A methionine on one of the helices of our target, a putative quinol monooxygenase from Gammaproteobacteria, sits amid a greasy patch bordered by a proline-rich loop, a strand and several charged side chains. An 88-residue minibinder lays its third helix across this patch.

The target: MSIVVNLQSKAKPETTTKLISFIEEKLPAVRGFSGCMQVSICLNRDSGDLLFYEKWSSKEAHEKYLLNIQNNGVMAQLMSYLSDPPTVNYYESLDI

The starting binder: GIEEVVREMERFMEKHRKKTRTPREALREYKRYARQGDGKDARKALKLAIIFLIMYLYIRRDQGKFDDEDERVKKAVEELGKELEAAQ

Every structure and every verdict on binding here comes from computation, not experiment. Each variant is compared with the reference, the best design up to that point. Mutations are always in the binder, and the residues they touch belong to the target.

## Variant 1

Would you expect Lys19 to Thr, Met55 to Phe and Ile59 to Val to help the binder? Lys19 forms a salt bridge with Asp84 and touches Pro85. Met55 lies against Met75, Met79 and Pro86, and Ile59 against Met79, Asp84 and Pro85.

No, they should hinder binding severely. The variant has no reliably modelled position on the target, so the contacts cannot tell us which mutation is responsible.

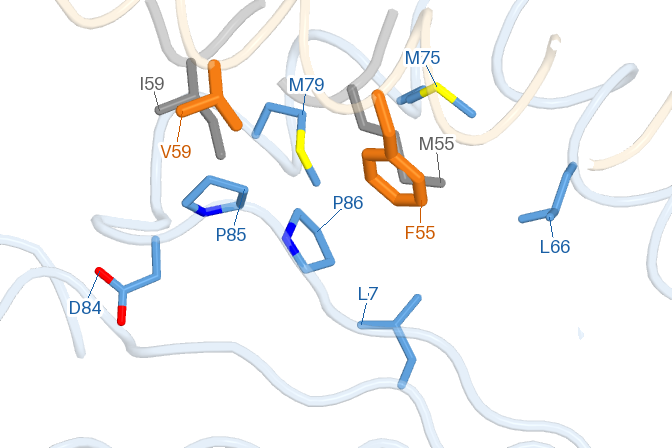
Met55 to Phe and Ile59 to Val near the target's Met75, Met79 and Pro85, with old side chains gray, new ones orange and target residues blue. Each close-up shows one of several predicted models, with close polar atoms joined by dashes; the text goes by what most predictions agree on, which may be fewer bonds.

## Variant 2

How would you rate Met55 to Phe, Tyr56 to Met and Asp62 to Tyr? Met55 occupies the greasy patch, Tyr56 rests on Pro85, and Asp62 pairs with Lys12 while touching Ser80.

Very harmful, most likely. Again no dependable complex emerges. Both variants so far carry Phe55, so a rigid ring may fit poorly there, though it is never tested alone.

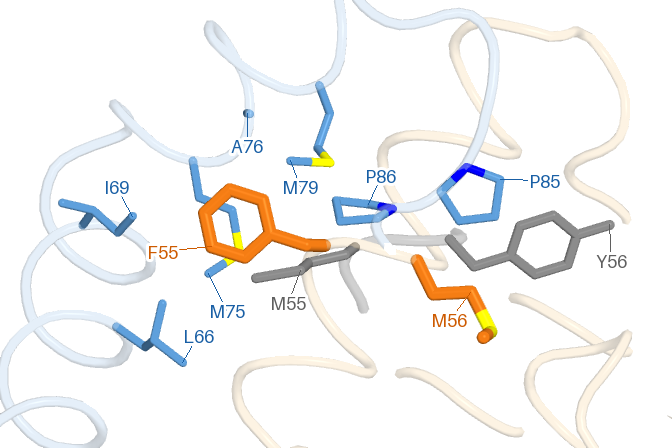
Met55 to Phe and Tyr56 to Met, overlaid on the earlier design's pose, near the target's Met75, Met79 and Pro85.

## Variant 3

With Lys19 to Arg, Ile54 to Phe and Asp62 to Arg, does the binder match, exceed or fall short of the reference? Lys19 and Asp62 hold salt bridges to Asp84 and Lys12, while Ile54 only grazes Gln70.

It is predicted to fall far short, with no trustworthy placement. Arg62 would bring a positive charge toward the target's Lys12, one possible cause.

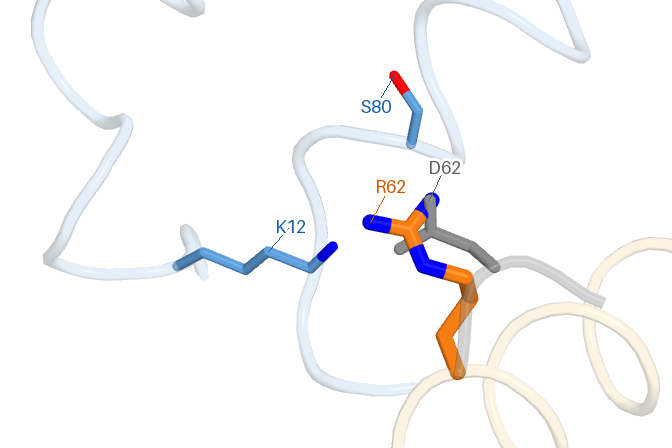
Asp62 to Arg beside the target's Lys12 and Ser80.

## Variant 4

Do Leu48 to Gln, Phe52 to Met and Asp62 to Gln enhance binding? On helix 3, Leu48 touches Glu63, Phe52 covers Leu66 and Val88, and Asp62 pairs with Lys12.

No, predicted binding drops sharply. Gln48 hardly reaches the target, Met52 keeps only Val88, and Gln62 loses the salt bridge. The binder's Thr22 also lets go of Val88. Thinner hydrophobic packing may be loosening this side of the interface.

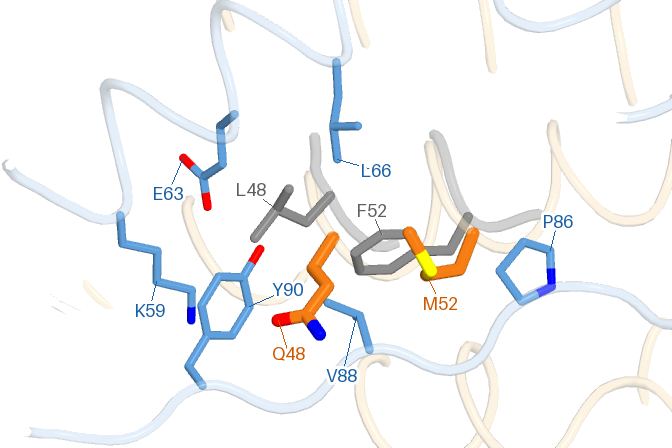
Leu48 to Gln and Phe52 to Met near the target's Glu63, Leu66 and Val88.

## Variant 5

Should Arg21 to His and Ile51 to Thr help? Arg21, on helix 2, brushes Thr87 and Asn89, and Ile51 sits against Leu66.

Predicted binding seems unaffected. His21 makes no lasting contact, while Thr51 keeps Leu66 and hydrogen-bonds to Gln70, perhaps making up for its smaller greasy surface.

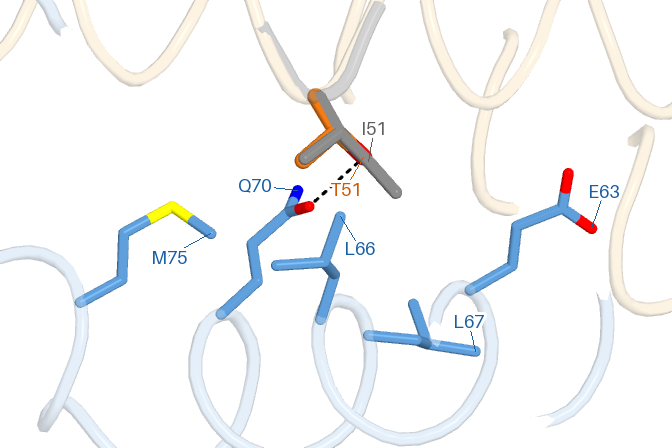
Ile51 to Thr near the target's Leu66 and Gln70.

## Variant 6

What do you make of Ile59 to Trp and Glu85 to Tyr? Ile59 meets Met79, Asp84 and Pro85, and the binder's Glu85, on helix 4, touches Leu67.

Beneficial, most likely, and both carry forward into a new reference. Trp59 keeps the old partners, adds Ser83 and hydrogen-bonds to the backbone of Leu82. Tyr85 keeps Leu67 and hydrogen-bonds to Glu63. Elsewhere, the binder's Glu29 gains a salt bridge to the target's Lys59, while its Gln63 loses a hydrogen bond to Ser83. Tryptophan plausibly suits this loop because it offers both a broad surface and a hydrogen-bond donor.

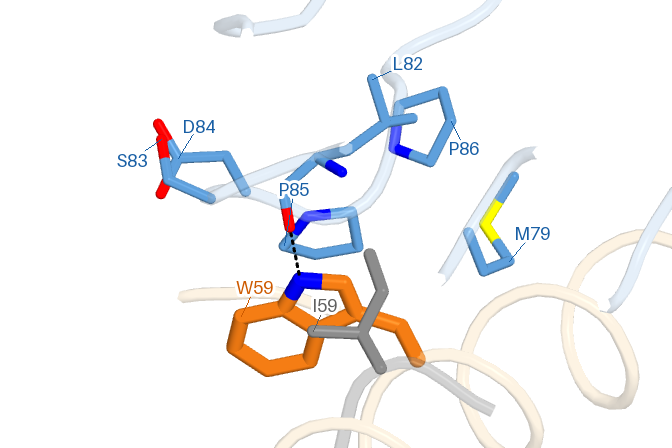
Ile59 to Trp beside the target's Met79, Leu82, Ser83 and Pro85.

## Variant 7

Where do Thr22 to Ser, Lys44 to Thr and Gly81 to Gln leave the binder? Thr22 touches Val88 and hydrogen-bonds to its backbone. Lys44 now only skims Glu60 and Glu63, and Gly81, on helix 4, has no stable partner.

Ahead of the reference in predicted binding, so all three are kept. Ser22 preserves the hydrogen bond, Thr44 nestles against the target's Lys59, and Gln81 hydrogen-bonds to Gln70. The new contacts, or less positive charge near Lys59, could explain the gain, but the credit cannot be divided.

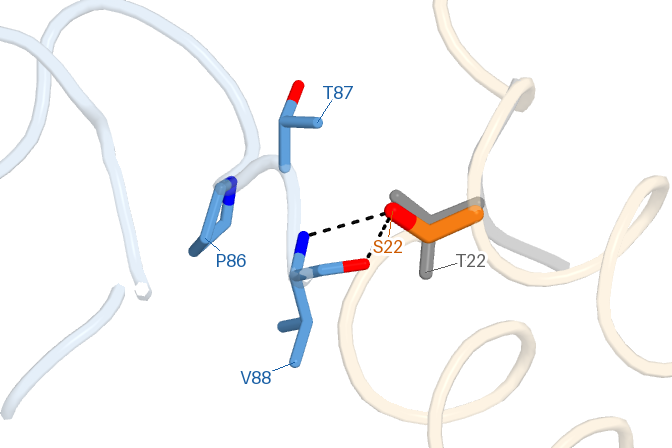
Thr22 to Ser beside the target's Thr87 and Val88.

## Variant 8

Is binding enhanced by Arg21 to Lys, Asp62 to Ala and Tyr85 to Glu? Arg21 skims the target's strand, Asp62 pairs with Lys12, and Tyr85 touches Leu67 and hydrogen-bonds to Glu63.

No, predicted binding is essentially unaltered. Lys21 stays peripheral, Ala62 keeps only Ser80, and Glu85 retains Leu67 but sits near the like-charged Glu63. Both the Lys12 salt bridge and the tyrosine's hydrogen bond appear dispensable here.

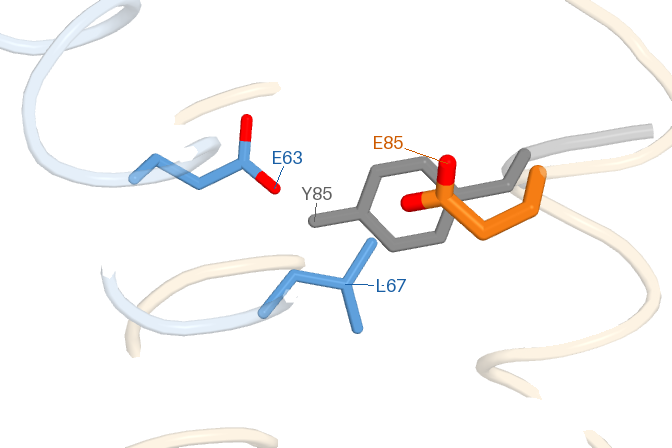
Tyr85 to Glu near the target's Glu63 and Leu67.

## Variant 9

Would you expect Lys19 to Thr and Leu48 to Asp to help? Lys19 reaches from a loop to Asp84 and Pro85, and Leu48 now lies against the target's Lys59, Glu63 and Tyr90.

No, they should hinder binding badly. Thr19 keeps Pro85 but loses its salt bridge. Asp48 gains one with Lys59 but gives up the leucine's packing. The new charge pair apparently cannot repay these losses.

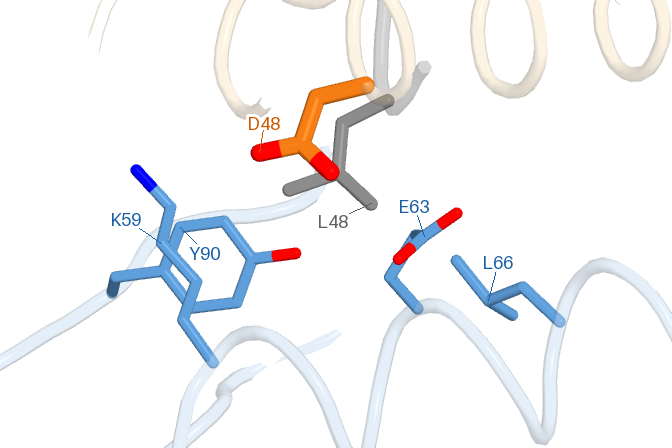
Leu48 to Asp among the target's Lys59, Glu63 and Tyr90.

## Variant 10

How do Ile54 to Leu and Tyr58 to Phe rate? Ile54 leans on Gln70, and Tyr58 covers Met75, Ala76 and Met79.

Neutral, most likely. Leu54 eases away from Gln70, while Phe58 reaches it and keeps the tyrosine's partners. The hydroxyl seems to contribute little on this nonpolar surface.

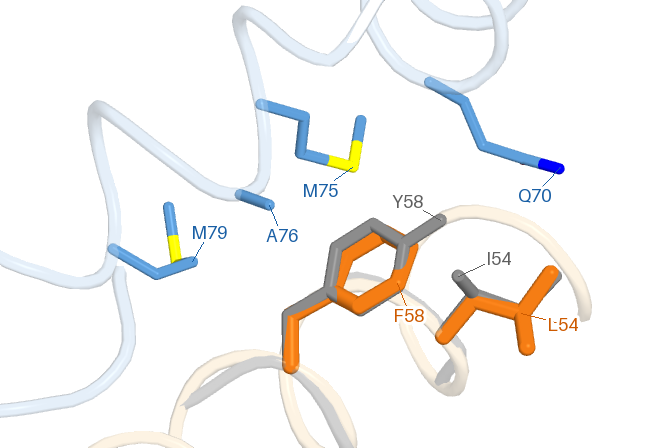
Ile54 to Leu and Tyr58 to Phe near the target's Gln70, Met75, Ala76 and Met79.

## Variant 11

Can a binder with Lys40 to Leu, Phe52 to Tyr and Met55 to Leu match or exceed the reference? Lys40 grazes Glu60, Phe52 contacts Leu66, Val88 and Tyr90, and Met55 spans Met75, Met79 and Pro86.

It is predicted to fall short. Leu40 finds no steady partner, Tyr52 adds a hydrogen bond to Tyr90, and Leu55 loses Pro86. Methionine's flexible reach may matter, or a hydroxyl may be costly to bury at position 52.

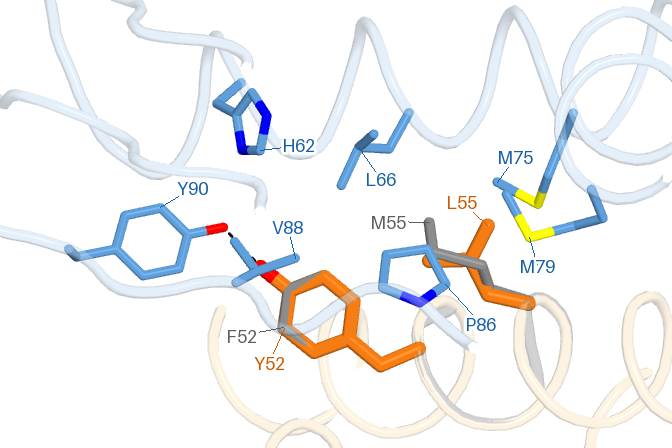
Phe52 to Tyr and Met55 to Leu near the target's Leu66, Met79, Pro86 and Tyr90.

## Variant 12

Do Met13 to Leu and Arg21 to Lys improve binding? Met13, on helix 1, has no regular target contact, and Arg21 only a faint one.

No, modelled binding is about the same. Neither replacement holds on to the target, as one might expect of conservative changes outside the main interface.

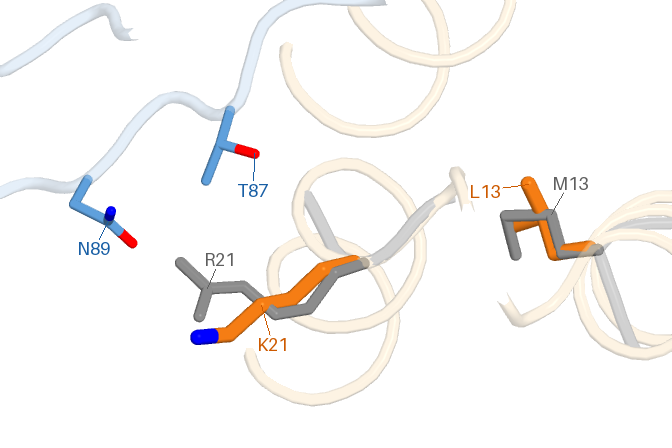
Met13 to Leu and Arg21 to Lys, with the target's Thr87 and Asn89.

## Variant 13

Should Ser22 to Asp, Glu29 to Asp and Tyr56 to Leu help? Ser22 hydrogen-bonds to the Val88 backbone, Glu29 pairs with the target's Lys59, and Tyr56 rests on Pro85.

Predicted binding looks unaffected. Asp22 keeps the hydrogen bond and packs against Thr87 and Val88, the binder's Arg21 also bonds to Val88, and Leu56 still meets Pro85. The shorter Asp29 loses its salt bridge, which is either minor or offset by those gains.

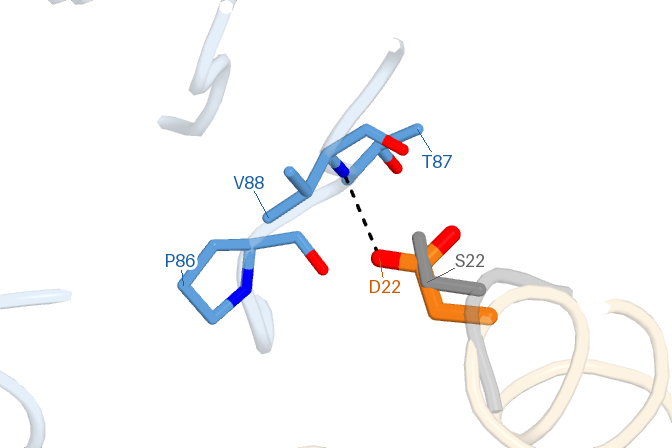
Ser22 to Asp beside the target's Thr87 and Val88.

## Variant 14

How would you judge Arg21 to Tyr and Lys47 to Arg? Arg21 brushes Thr87 and Asn89, and Lys47, on helix 3, lies against Glu63.

Probably neutral for predicted binding. Tyr21 settles on Thr87, and Arg47 keeps the same charge and partner. Extra contact at this edge seems to be worth little.

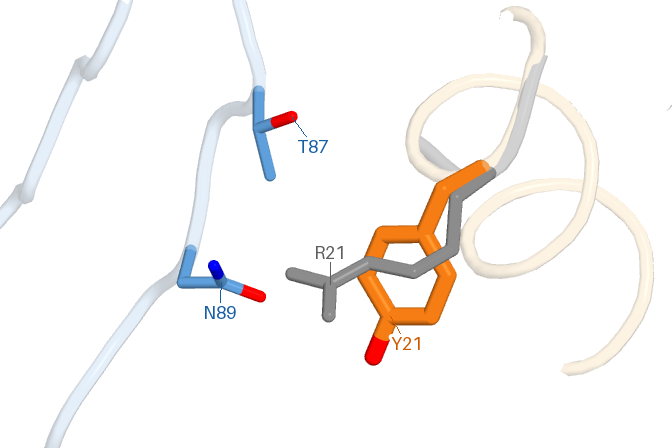
Arg21 to Tyr near the target's Thr87 and Asn89.

## Variant 15

How do Ser22 to Asn, Leu48 to Met and Tyr85 to Val compare with the reference? Ser22 bonds to Val88, Leu48 touches the target's Lys59, Glu63 and Tyr90, and Tyr85 meets Glu63 and Leu67.

They fall short in predicted binding. Asn22 keeps the hydrogen bond, but Met48 loses Lys59 and Val85 scarcely reaches Leu67. The binder's Thr44 and Phe52 also lose Lys59 and Leu66, respectively. Looser packing along this target helix is a likely cause.

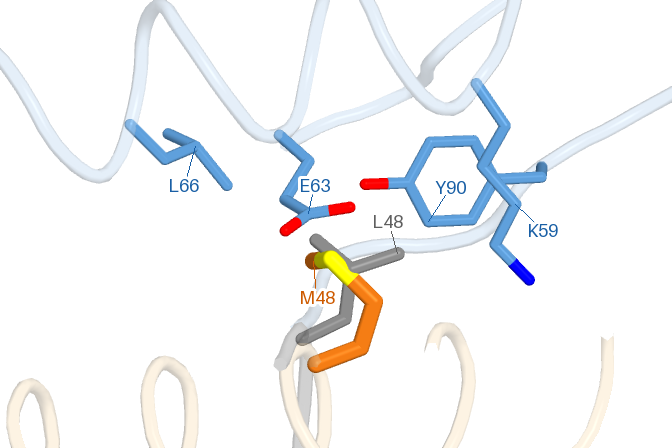
Leu48 to Met among the target's Lys59, Glu63 and Tyr90.

## Variant 16

Do Arg21 to Lys and Tyr85 to Glu enhance binding with Asp62 left in place? Arg21 skims the strand, while Tyr85 contacts Glu63 and Leu67.

No, computed binding barely changes. Lys21 has no stable partner, and Glu85 again keeps Leu67 despite the nearby Glu63. Since undoing Tyr85 costs so little, Trp59 probably supplied most of variant 6's gain.

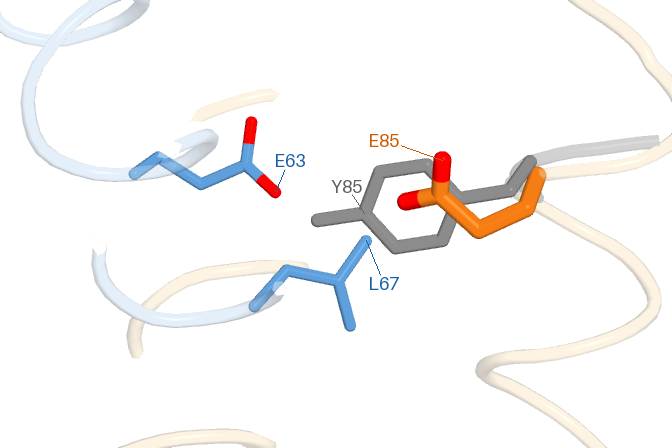
Tyr85 to Glu beside the target's Glu63 and Leu67.

## Variant 17

Would you expect Arg21 to Gln, Ile51 to Leu and Tyr58 to Asp to help? Arg21 is marginal, Ile51 now touches Leu66 and Leu67, and Tyr58 covers Met75, Ala76 and Met79.

No, predicted binding seems unaffected. Gln21 makes no lasting contact, Leu51 adds Glu63 and Gln70, and Asp58 loses Met75. The contacts do not readily explain why a charge is tolerated on this greasy surface.

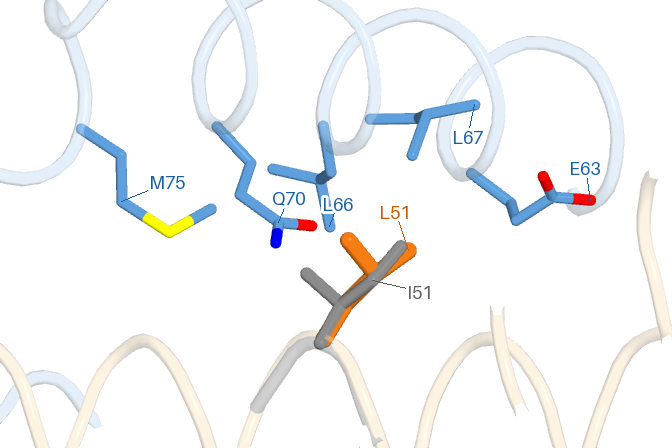
Ile51 to Leu near the target's Glu63, Leu66, Leu67 and Gln70.

## Variant 18

How would you rate Ile2 to Arg, Ile51 to Pro and Tyr85 to Glu? Ile2, on helix 1, has no steady partner, Ile51 touches Leu66 and Leu67, and Tyr85 meets Glu63 and Leu67.

Neutral, most likely. Arg2 stays out of the interface, Pro51 keeps only Leu66, and Glu85 behaves as before. The binder's Lys47 gains a salt bridge to Glu63, while its Met55 and Trp59 lose some packing. Proline usually disrupts helices, so this tolerance deserves caution.

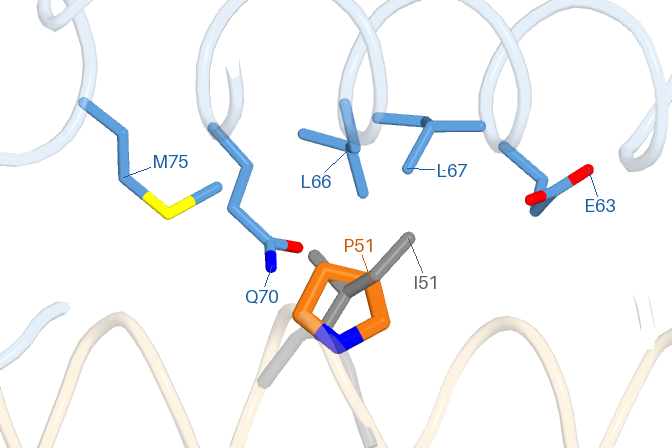
Ile51 to Pro near the target's Leu66 and Leu67.

## What the target wants

The best design is variant 7, which carries Thr22 to Ser, Lys44 to Thr, Ile59 to Trp, Gly81 to Gln and Glu85 to Tyr. It is predicted to bind far better than the starting binder, with a confidently modelled interface.

Its sequence: GIEEVVREMERFMEKHRKKTRSPREALREYKRYARQGDGKDARTALKLAIIFLIMYLYWRRDQGKFDDEDERVKKAVEELQKELYAAQ

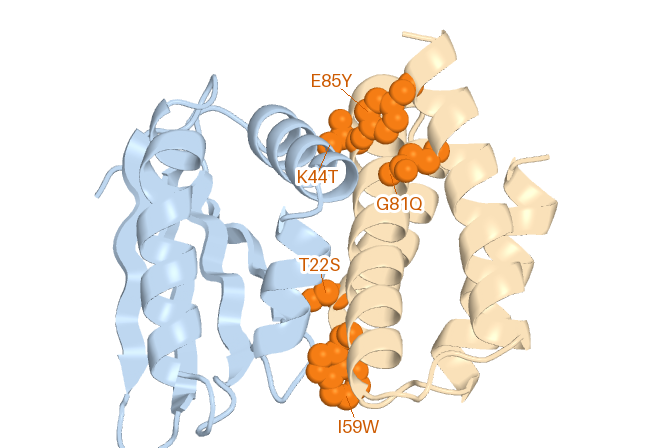
The whole final complex, with the target pale blue, the binder pale orange and side chains that differ from the start as orange spheres.

The predictions favor a hydrophobic face on the binder's third helix: Leu48 against the target's Lys59, Glu63 and Tyr90, Phe52 over Leu66 and Val88, and flexible Met55 among Met75, Met79 and Pro86. Beside them, a large, hydrogen-bonding Trp59 suits the target's loop from Leu82 to Pro85.

Around that core, they favor the binder's Lys19 paired with Asp84, a small polar residue at position 22 bonding to the Val88 backbone, Thr44 against the target's Lys59, and Gln81 reaching Gln70. Binder positions 21, 51 and 58 accept varied side chains, and position 85 accepts tyrosine or glutamate, both long enough to rest on Leu67.

The predictions argue against replacing the binder's Lys19, Leu48, Phe52 or Met55, since every variant that does so fares worse, though always with other mutations present. Above all, they discourage trading snug hydrophobic packing for a polar side chain at position 48, even one that makes a new salt bridge.